Interface mutations in a nanobody designed against ribosomal protein bS16

Target, small ribosomal subunit protein bS16 from Pseudomonadota (possibly a single domain): MSLKIRLSRGGKKSQPCYRIVVANSTSPRDGKFIENIGYYHPTLPDTGKRLSLDSERFLYWFKIGARPTDRVARLAHKTSELKAVVSEFFNPQKNKKSKESN

Starting nanobody (VHH): QVQLVESGGGLVRPGGSLRLSCAASGSTSDIYLTGWYRQAPGKQRELVARIFFNGYTKYADSVKGRFTISRDNAKNAVYLQMNSLKPEDTAVYYCNAKSTSGYEAQYWGQGTQVTVSS

Computed backbone of the complex, before any changes:
């Protein structure tokens, strides 16, 4: 049994939004969860309103052993206090010095 | 259980510097967040600076550029370097630690007095 930090779908068909939740890996994606720690509205402009993620709660659960899904890791990488924690977990080619090899 | 002991407080003139230390003992491996708070007479306790287990730091706006929080994991210690001190920095400074164990247990030190005065 493992803990995940993942997206849980909500919102309307034309305006989907996601909760960012801590849940047991055996729980349905959009079902029971332990804690809601943020939201993601992919249809909003890429400003400060599109993503909200409680970094303290993320780091608490991460310290216990919860791991983000790839999608949540990408979102957390945009958050300065979480970027380093998820960089090794998030695509190493994007996070390594390979951009300077050109 | 975690025990926190502050040291390094004292009397200093405006523009001076002090370095506060917070030594942690006990079940320190589960600490994910350590910080410094302060409380002046007649005021509410306020956050000064904090450091997460991953090394990220945050500061109150009133101390940015003057105070630096740091951590020595080998010594289980967190430090607050306070430069360019002002009379308004006068307060009792408290170390606080948050742990993932014990129902998200939170621990406080006894406090150390910092007085900035002519």
């Amino acid at each position: 049994m493992s803990l995940k930090i993942r997206l849980s779908r909500g919102g309307k068909k034309s305006q989907p939004c996601y909760r960012i939740v801590v849940a047991n890996s055996t729980s349905p994606r959009d079902g029971k969860f332990i804690e809601n720690i943020g939201y993601y509205h992919p249809t909003l402009p890429d400003t400060g309103k599109r993503l909200s993620l409680d970094s303290e709660r993320f780091l608490y659960w991460f310290k216990i052993g919860a791991r983000p899904t790839d999608r949540v890791a990408r979102l957390a990488h945009k958050t300065s206090e979480l970027k380093a924690v998820v960089s090794e977990f998030f695509n190493p080619q994007k996070n390594k010095k390979s951009k300077e090899s050109n | 259980q975690v025990q926190l002991v502050e040291s390094g407080g004292g009397l200093v003139r405006p523009g001076g510097s002090l370095r506060l230390s917070c030594a942690a003992s006990g079940s320190t491996s589960d600490i994910y967040l350590t910080g410094w708070y302060r409380q002046a007479p007649g005021k509410q306790r306020e956050l000064v600076a904090r450091i997460f287990f991953n090394g990220y730091t945050k500061y109150a706006d009133s101390v940015k550029g003057r105070f630096t929080i740091s951590r020595d994991n080998a010594k289980n210690a967190v430090y607050l370097q306070m430069n360019s001190l002002k009379p308004e920095d006068t307060a009792v400074y408290y170390c606080n630690a948050k742990s993932t164990s014990g129902y998200e247990a939170q621990y406080w030190g006894q406090g150390t007095q910092v007085t900035v005065s002519s």

The site was a helical surface of the target, with Leu59, Tyr60, Ile64 and Val85 offering nonpolar area among the charged Glu56, Arg57, Lys63 and Glu81. All three nanobody loops reached it: CDR1 through positions 29, 32 and 33, CDR2 through 50, 52, 53, 54, 56 and 58, and CDR3 through 98, 100 and 104. Numbering is sequential along each chain and follows no antibody scheme.

All structures and binding effects described here were computed, and none was measured. Mutations were made only in the nanobody, and each candidate was built on and compared with the current lead, initially the starting design.

For the candidate with Tyr32→Lys and Phe53→Thr, predicted binding deteriorated sharply. Tyr32 had rested against target Tyr60 and Lys63, and Phe53 against target Leu59 and Lys63, but the candidate could not be placed reliably. Removing both rings while adding a positive charge near the target lysine may have undone this patch.

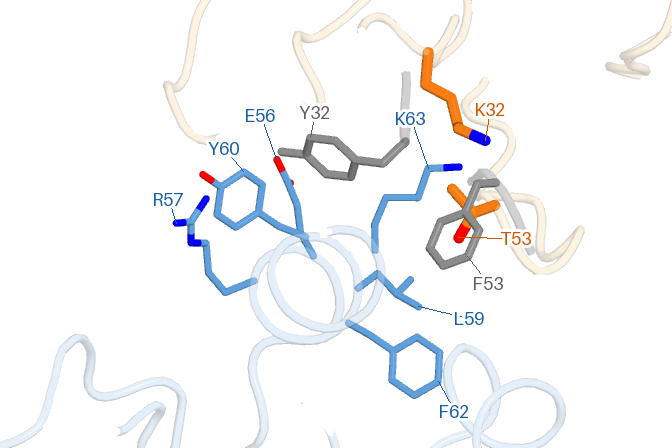
Tyr32→Lys and Phe53→Thr overlaid on the earlier pose near target Leu59, Tyr60 and Lys63, with old side chains gray, new ones orange and target residues blue. These views use one predicted model apiece and draw its polar contacts as dashes; only those that persist from model to model count as bonds in the text.

Relative to the current lead, Tyr32→Ile with Tyr56→Trp made the predicted interaction stronger. Ile32 kept the contacts with target Tyr60 and Lys63. Whereas Tyr56 had met only target Glu81, Trp56 also covered target Ser55, Glu56 and Leu59, although nanobody Leu33 drew away from target Glu56. The broader indole ring plausibly buried more surface, but its effect was not isolated. This candidate became the lead.

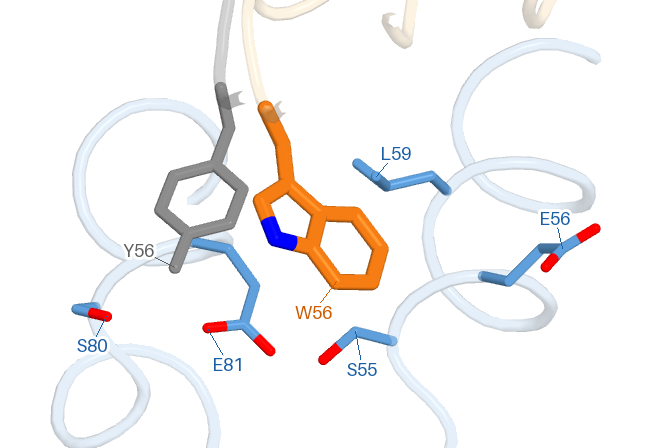
Tyr56→Trp beside target Ser55, Glu56, Leu59 and Glu81.

Phe52→Leu and Thr100→Ile left the nanobody a much weaker binder in the prediction. Phe52 had lain against target Glu56 and Leu59, and Thr100 against target Tyr60, Lys63 and Ile64. No dependable binding geometry emerged. Both replacements were hydrophobic, suggesting that nonpolar character alone could not replace the flat ring, the small hydroxyl-bearing side chain, or both.

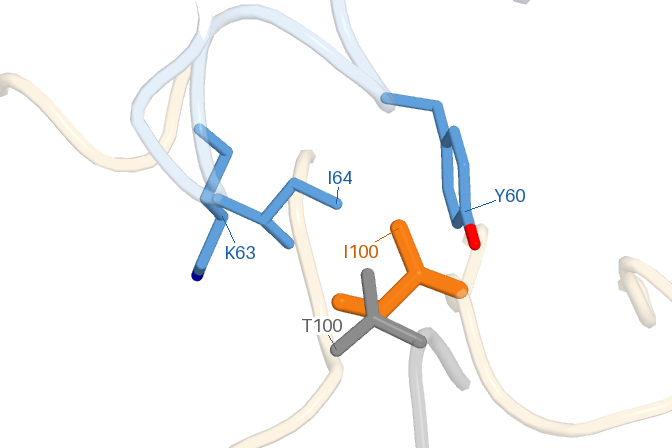
Thr100→Ile beside target Tyr60, Lys63 and Ile64.

With Leu33→Pro and Phe53→Trp, modelled binding fell far below that of the lead. Leu33 had only grazed target Glu56, while Phe53 had contacted target Leu59 and Lys63. The new complex was uncertain. Proline could have distorted the CDR1 backbone, or tryptophan could have been too bulky for its place.

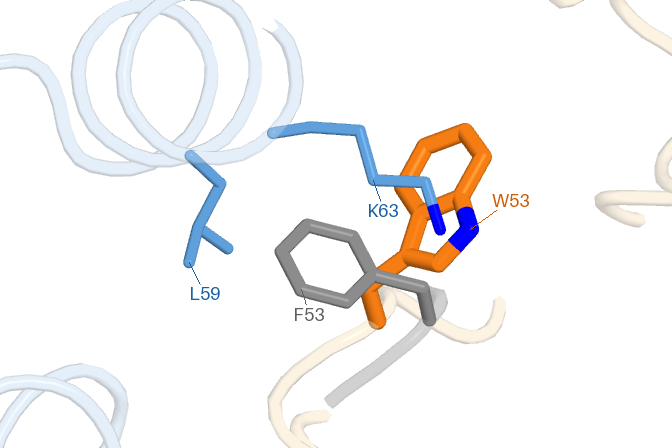
Phe53→Trp overlaid on the earlier pose near target Leu59 and Lys63.

When Ile32→Met and Phe52→Ile were present, the nanobody's predicted hold loosened greatly. The contacts of Ile32 with target Tyr60 and Lys63, and of Phe52 with target Glu56 and Leu59, gave way to an unresolved arrangement. An aliphatic side chain had again replaced the ring at 52, though the more flexible methionine may also have contributed.

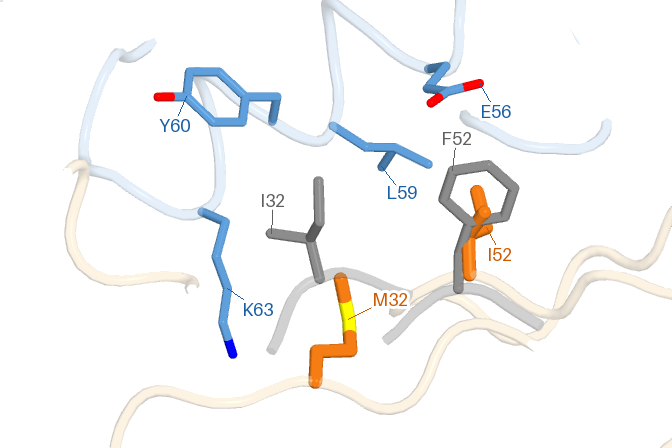
Ile32→Met and Phe52→Ile overlaid on the earlier pose near target Glu56, Leu59, Tyr60 and Lys63.

For the Phe53→Tyr and Trp56→Asn candidate, binding probably deteriorated severely, according to the model. Its position on the target was doubtful. Tyrosine retained the ring that had met target Leu59 and Lys63, whereas asparagine was too small to reproduce the coverage of target Ser55, Glu56, Leu59 and Glu81 by Trp56, making it the likelier liability.

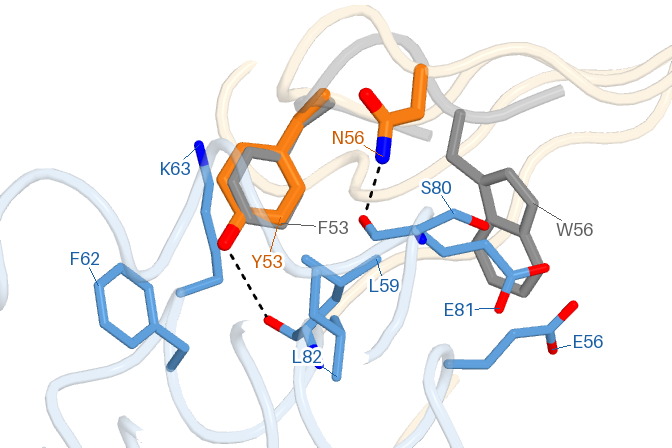
Phe53→Tyr and Trp56→Asn among target Glu56, Leu59, Lys63 and Glu81.

Compared with the lead, Phe53→Trp with Thr100→Asn made the computed interaction far weaker. The original residues had both touched target Lys63, and no trustworthy complex was obtained without them. Tryptophan at 53 had now fared poorly with different partners, consistent with limited room, although asparagine also removed the threonine methyl group from the patch around target Tyr60 and Ile64.

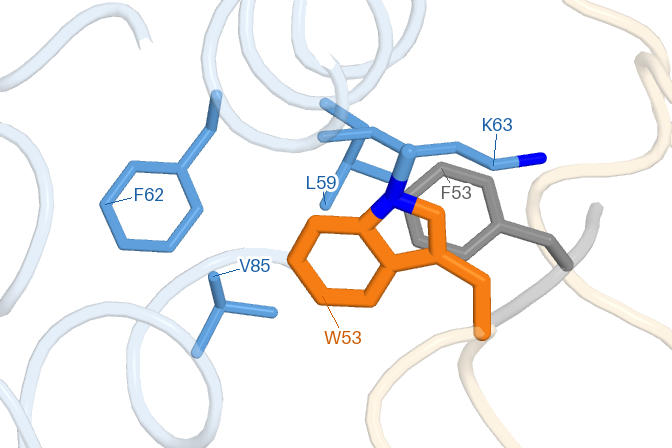
Phe53→Trp beside target Leu59, Phe62, Lys63 and Val85.

Phe53→Ile and Thr100→Lys yielded a much poorer predicted binder, whose contacts could not be assigned. Isoleucine lacked the flat face that Phe53 had presented to target Leu59 and Lys63. Lysine put a long, positive side chain where threonine had adjoined that same target lysine, so repulsion was also possible.

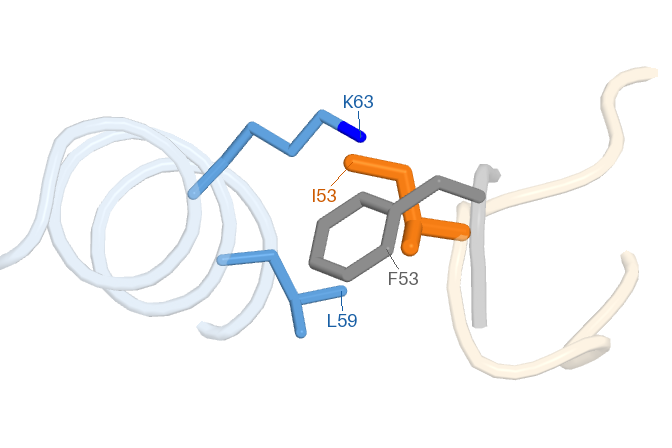
Phe53→Ile overlaid on the earlier pose near target Leu59 and Lys63.

With Arg50→Glu and Phe52→Leu, predicted binding deteriorated steeply relative to the lead. Arg50 had formed a salt bridge with target Glu56, which Phe52 also contacted. The candidate found no convincing orientation. Charge reversal would be expected to turn that attraction into repulsion, but the loss of the ring confounded the comparison.

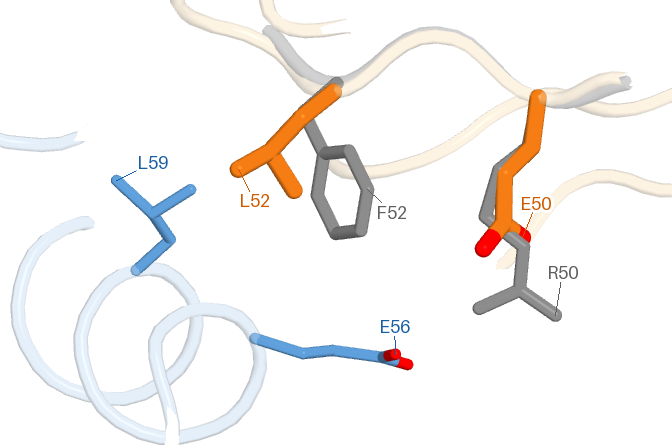
Arg50→Glu and Phe52→Leu overlaid on the earlier pose near target Glu56 and Leu59.

Once Thr100→Val and Glu104→Phe were introduced, the modelled hold on the target loosened considerably. Val100 preserved the contacts with target Tyr60, Lys63 and Ile64, and Phe104 still lay against target Tyr60, but the salt bridge from Glu104 to target Arg57 disappeared. That charge pair was the visible loss, although the missing threonine hydroxyl may also have mattered.

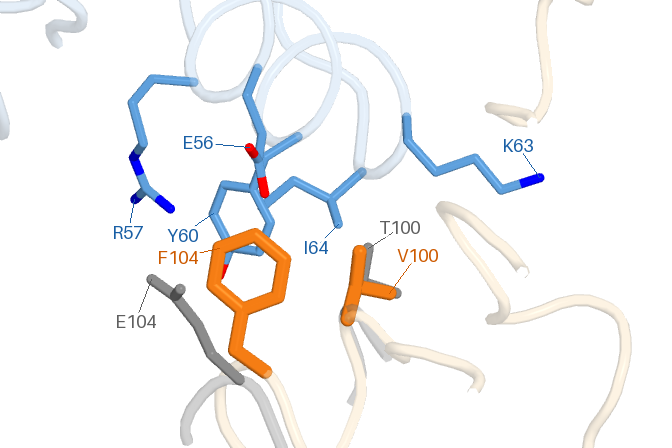
Thr100→Val and Glu104→Phe beside target Arg57, Tyr60, Lys63 and Ile64.

For the candidate carrying Phe52→Leu and Thr100→Tyr, computed binding declined drastically, and the complex was poorly defined. Leucine again offered target Glu56 and Leu59 less surface than phenylalanine had. A tyrosine ring may also have crowded the space that Thr100 occupied against target Tyr60, Lys63 and Ile64.

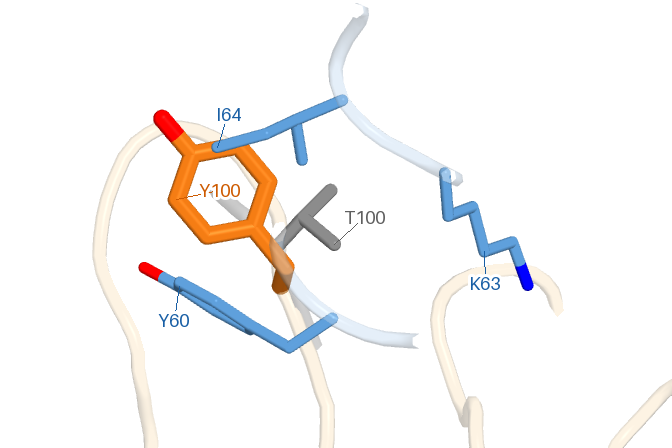
Thr100→Tyr beside target Tyr60, Lys63 and Ile64.

Against the current lead, Ile32→Ala with Ser99→Lys made the predicted interaction much weaker. Ile32 had leaned on target Tyr60 and Lys63, whereas Ser99 had merely brushed target Tyr60. The candidate's placement was unreliable. Alanine may have left a gap, and lysine added bulk and positive charge near an already basic part of the site.

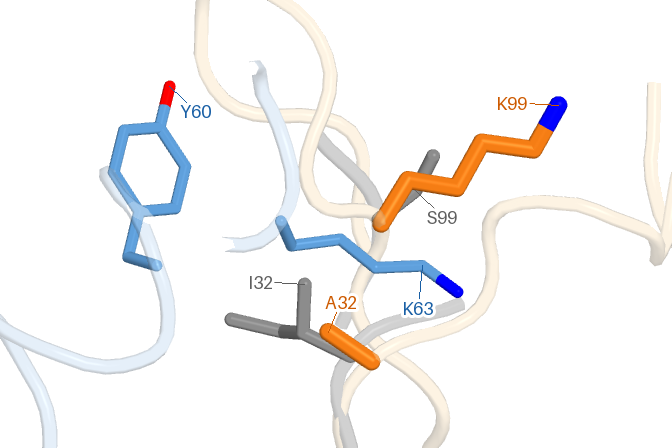
Ile32→Ala and Ser99→Lys overlaid on the earlier pose near target Tyr60 and Lys63.

Trp56→Tyr and Thr100→Val left the nanobody a far weaker binder by prediction, with no settled interface. Tyrosine at 56 had earlier reached only target Glu81, and valine at 100 had earlier kept the threonine's contacts. Each had thus appeared in a defined complex, and the known contacts did not explain a loss this large.

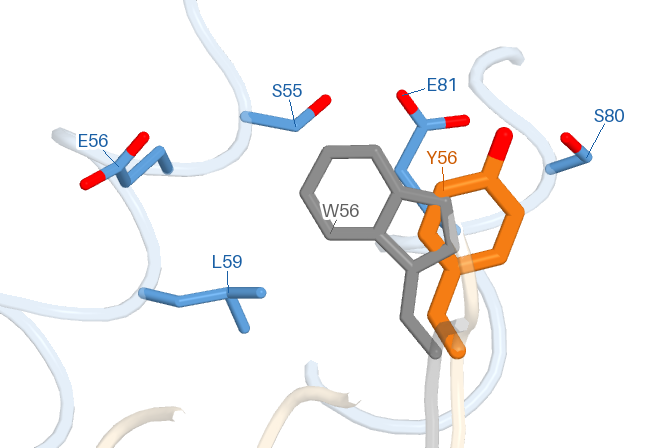
Trp56→Tyr beside target Ser55, Glu56, Leu59 and Glu81.

With Ile32→Leu and Phe53→Tyr, predicted binding improved over the lead. Leu32 contacted target Leu59 and Tyr60, in place of the Tyr60 and Lys63 met by isoleucine. Tyr53 retained the ring contacts with target Leu59 and Lys63 and added a hydrogen bond to the backbone of Leu59. Either change could have supplied the gain, and the result suggested that asparagine at 56 had been the problem when Tyr53 was tried earlier. This candidate became the lead, keeping Trp56.

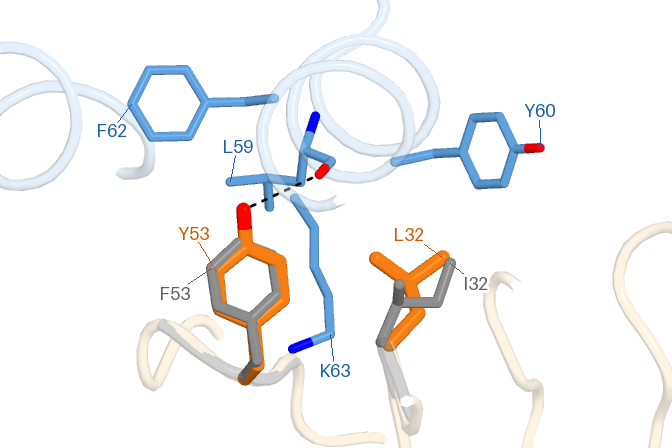
Ile32→Leu and Phe53→Tyr beside target Leu59, Tyr60, Phe62 and Lys63.

In the presence of Leu32→Val and Tyr53→Asp, the computed hold loosened dramatically, and the binding mode was unclear. Both side chains were shortened around target Leu59. Valine had less reach than leucine, and aspartate, though able in principle to attract target Lys63, offered no ring and would be costly to bury against a leucine.

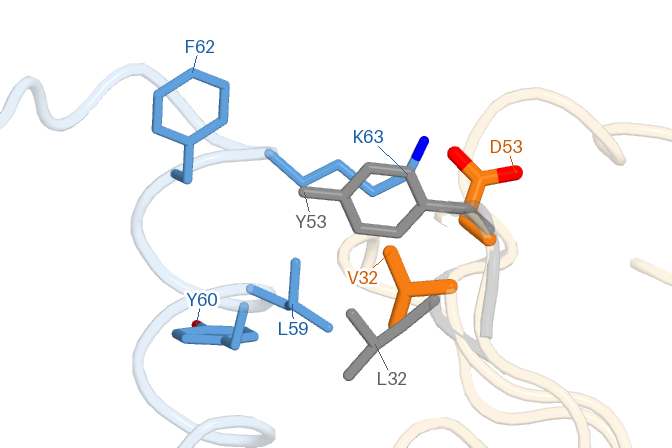
Leu32→Val and Tyr53→Asp overlaid on the earlier pose near target Leu59, Tyr60 and Lys63.

For the Leu33→His and Tyr53→Gln candidate, modelled binding deteriorated greatly. No credible complex was found. Glutamine could form hydrogen bonds but lacked the aromatic surface that Tyr53 had laid against target Leu59 and Lys63. Leu33 had been marginal to target Glu56, though histidine might have disturbed the loop itself.

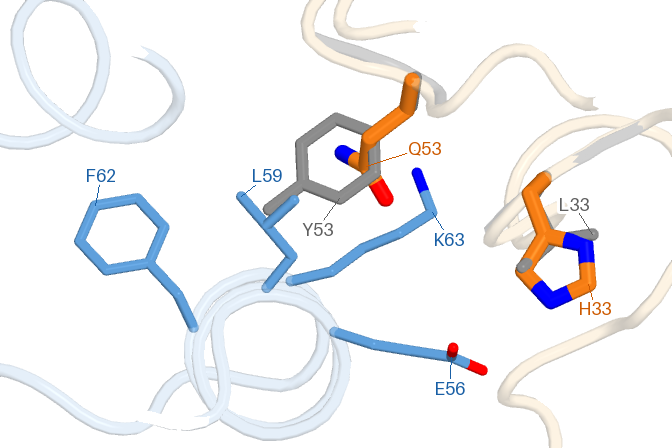
Leu33→His and Tyr53→Gln overlaid on the earlier pose near target Glu56, Leu59 and Lys63.

Relative to the lead, Tyr53→Asn with Asn54→Asp made the expected interaction far weaker, leaving the docking uncertain. Asn54 had touched target Leu59 and Val85 and hydrogen-bonded to the backbone of target Glu81. Aspartate has a similar shape, but lacks the amide hydrogen donor and might be repelled by that glutamate. The ring at 53 was lost as well.

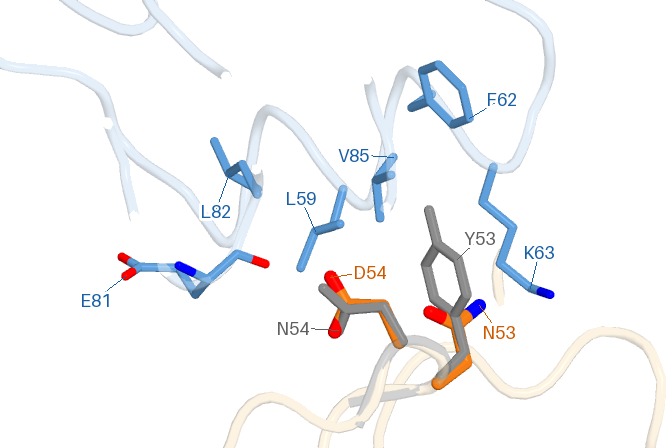
Tyr53→Asn and Asn54→Asp overlaid on the earlier pose near target Leu59, Lys63, Glu81 and Val85.

Ser29→Gly and Lys98→Leu produced a much weaker predicted binder that could not be positioned with assurance. Ser29 had made a backbone hydrogen bond with target Lys63, which glycine might retain at the cost of a floppier loop. Leucine could not replace the salt bridge from Lys98 to target Glu56, the more obvious chemical loss.

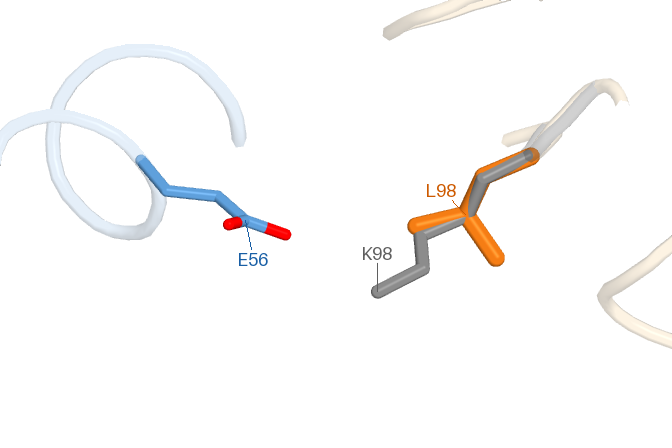
Lys98→Leu overlaid on the earlier pose near target Glu56.

With Ser29→Arg and Phe52→Gly, computed binding again dropped far below that of the lead, and the interface was indeterminate. Glycine removed the entire side chain that had covered target Glu56 and Leu59. Arginine also brought positive charge to the position that had bonded to target Lys63.

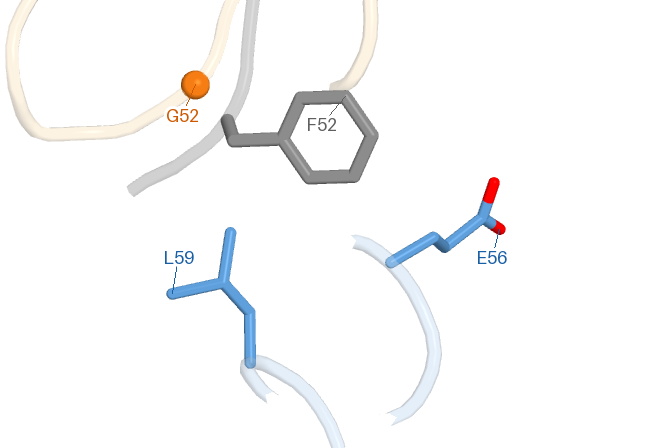
Phe52→Gly overlaid on the earlier pose near target Glu56 and Leu59.

The best design overall carried Tyr32→Leu, Phe53→Tyr and Tyr56→Trp. It had a confidently modelled interface and was predicted to bind far better than the start, even without the initial salt bridge between nanobody Lys58 and target Glu81.

Final nanobody: QVQLVESGGGLVRPGGSLRLSCAASGSTSDILLTGWYRQAPGKQRELVARIFYNGWTKYADSVKGRFTISRDNAKNAVYLQMNSLKPEDTAVYYCNAKSTSGYEAQYWGQGTQVTVSS

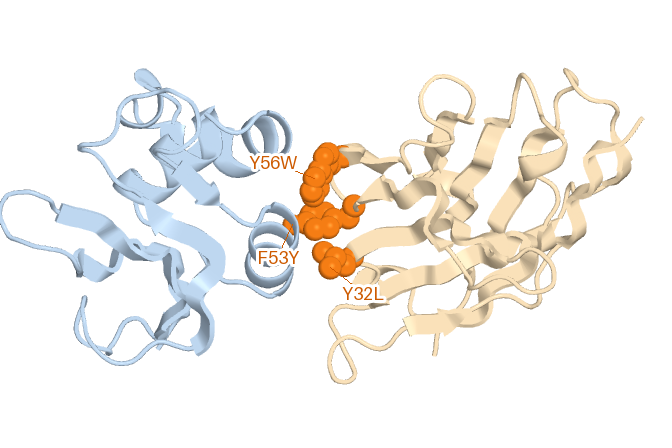
The final complex, with the target pale blue, the nanobody pale orange and side chains that differ from the start as orange spheres.

The predictions favored a binder that surrounded target Leu59 with well-fitted nonpolar surface: leucine at 32, also meeting target Tyr60; phenylalanine at 52; tyrosine at 53, combining a ring with a backbone hydrogen bond; and tryptophan at 56, spanning to target Glu81. Around these, they favored positive Arg50 and Lys98 against target Glu56 and negative Glu104 against target Arg57. They also favored keeping neutral Asn54 by the backbone of target Glu81, compact Thr100 against target Tyr60, Lys63 and Ile64, and Ser29 near target Lys63.

Because mutations always came in pairs, these preferences were inferences. The predictions argued against nonaromatic residues at 52 or 53, tryptophan at 53, shrinking the side chain at 32 below the size of leucine or at 56 below that of tryptophan, adding positive charge near target Lys63, and removing or reversing the charges paired with target Glu56 and Arg57.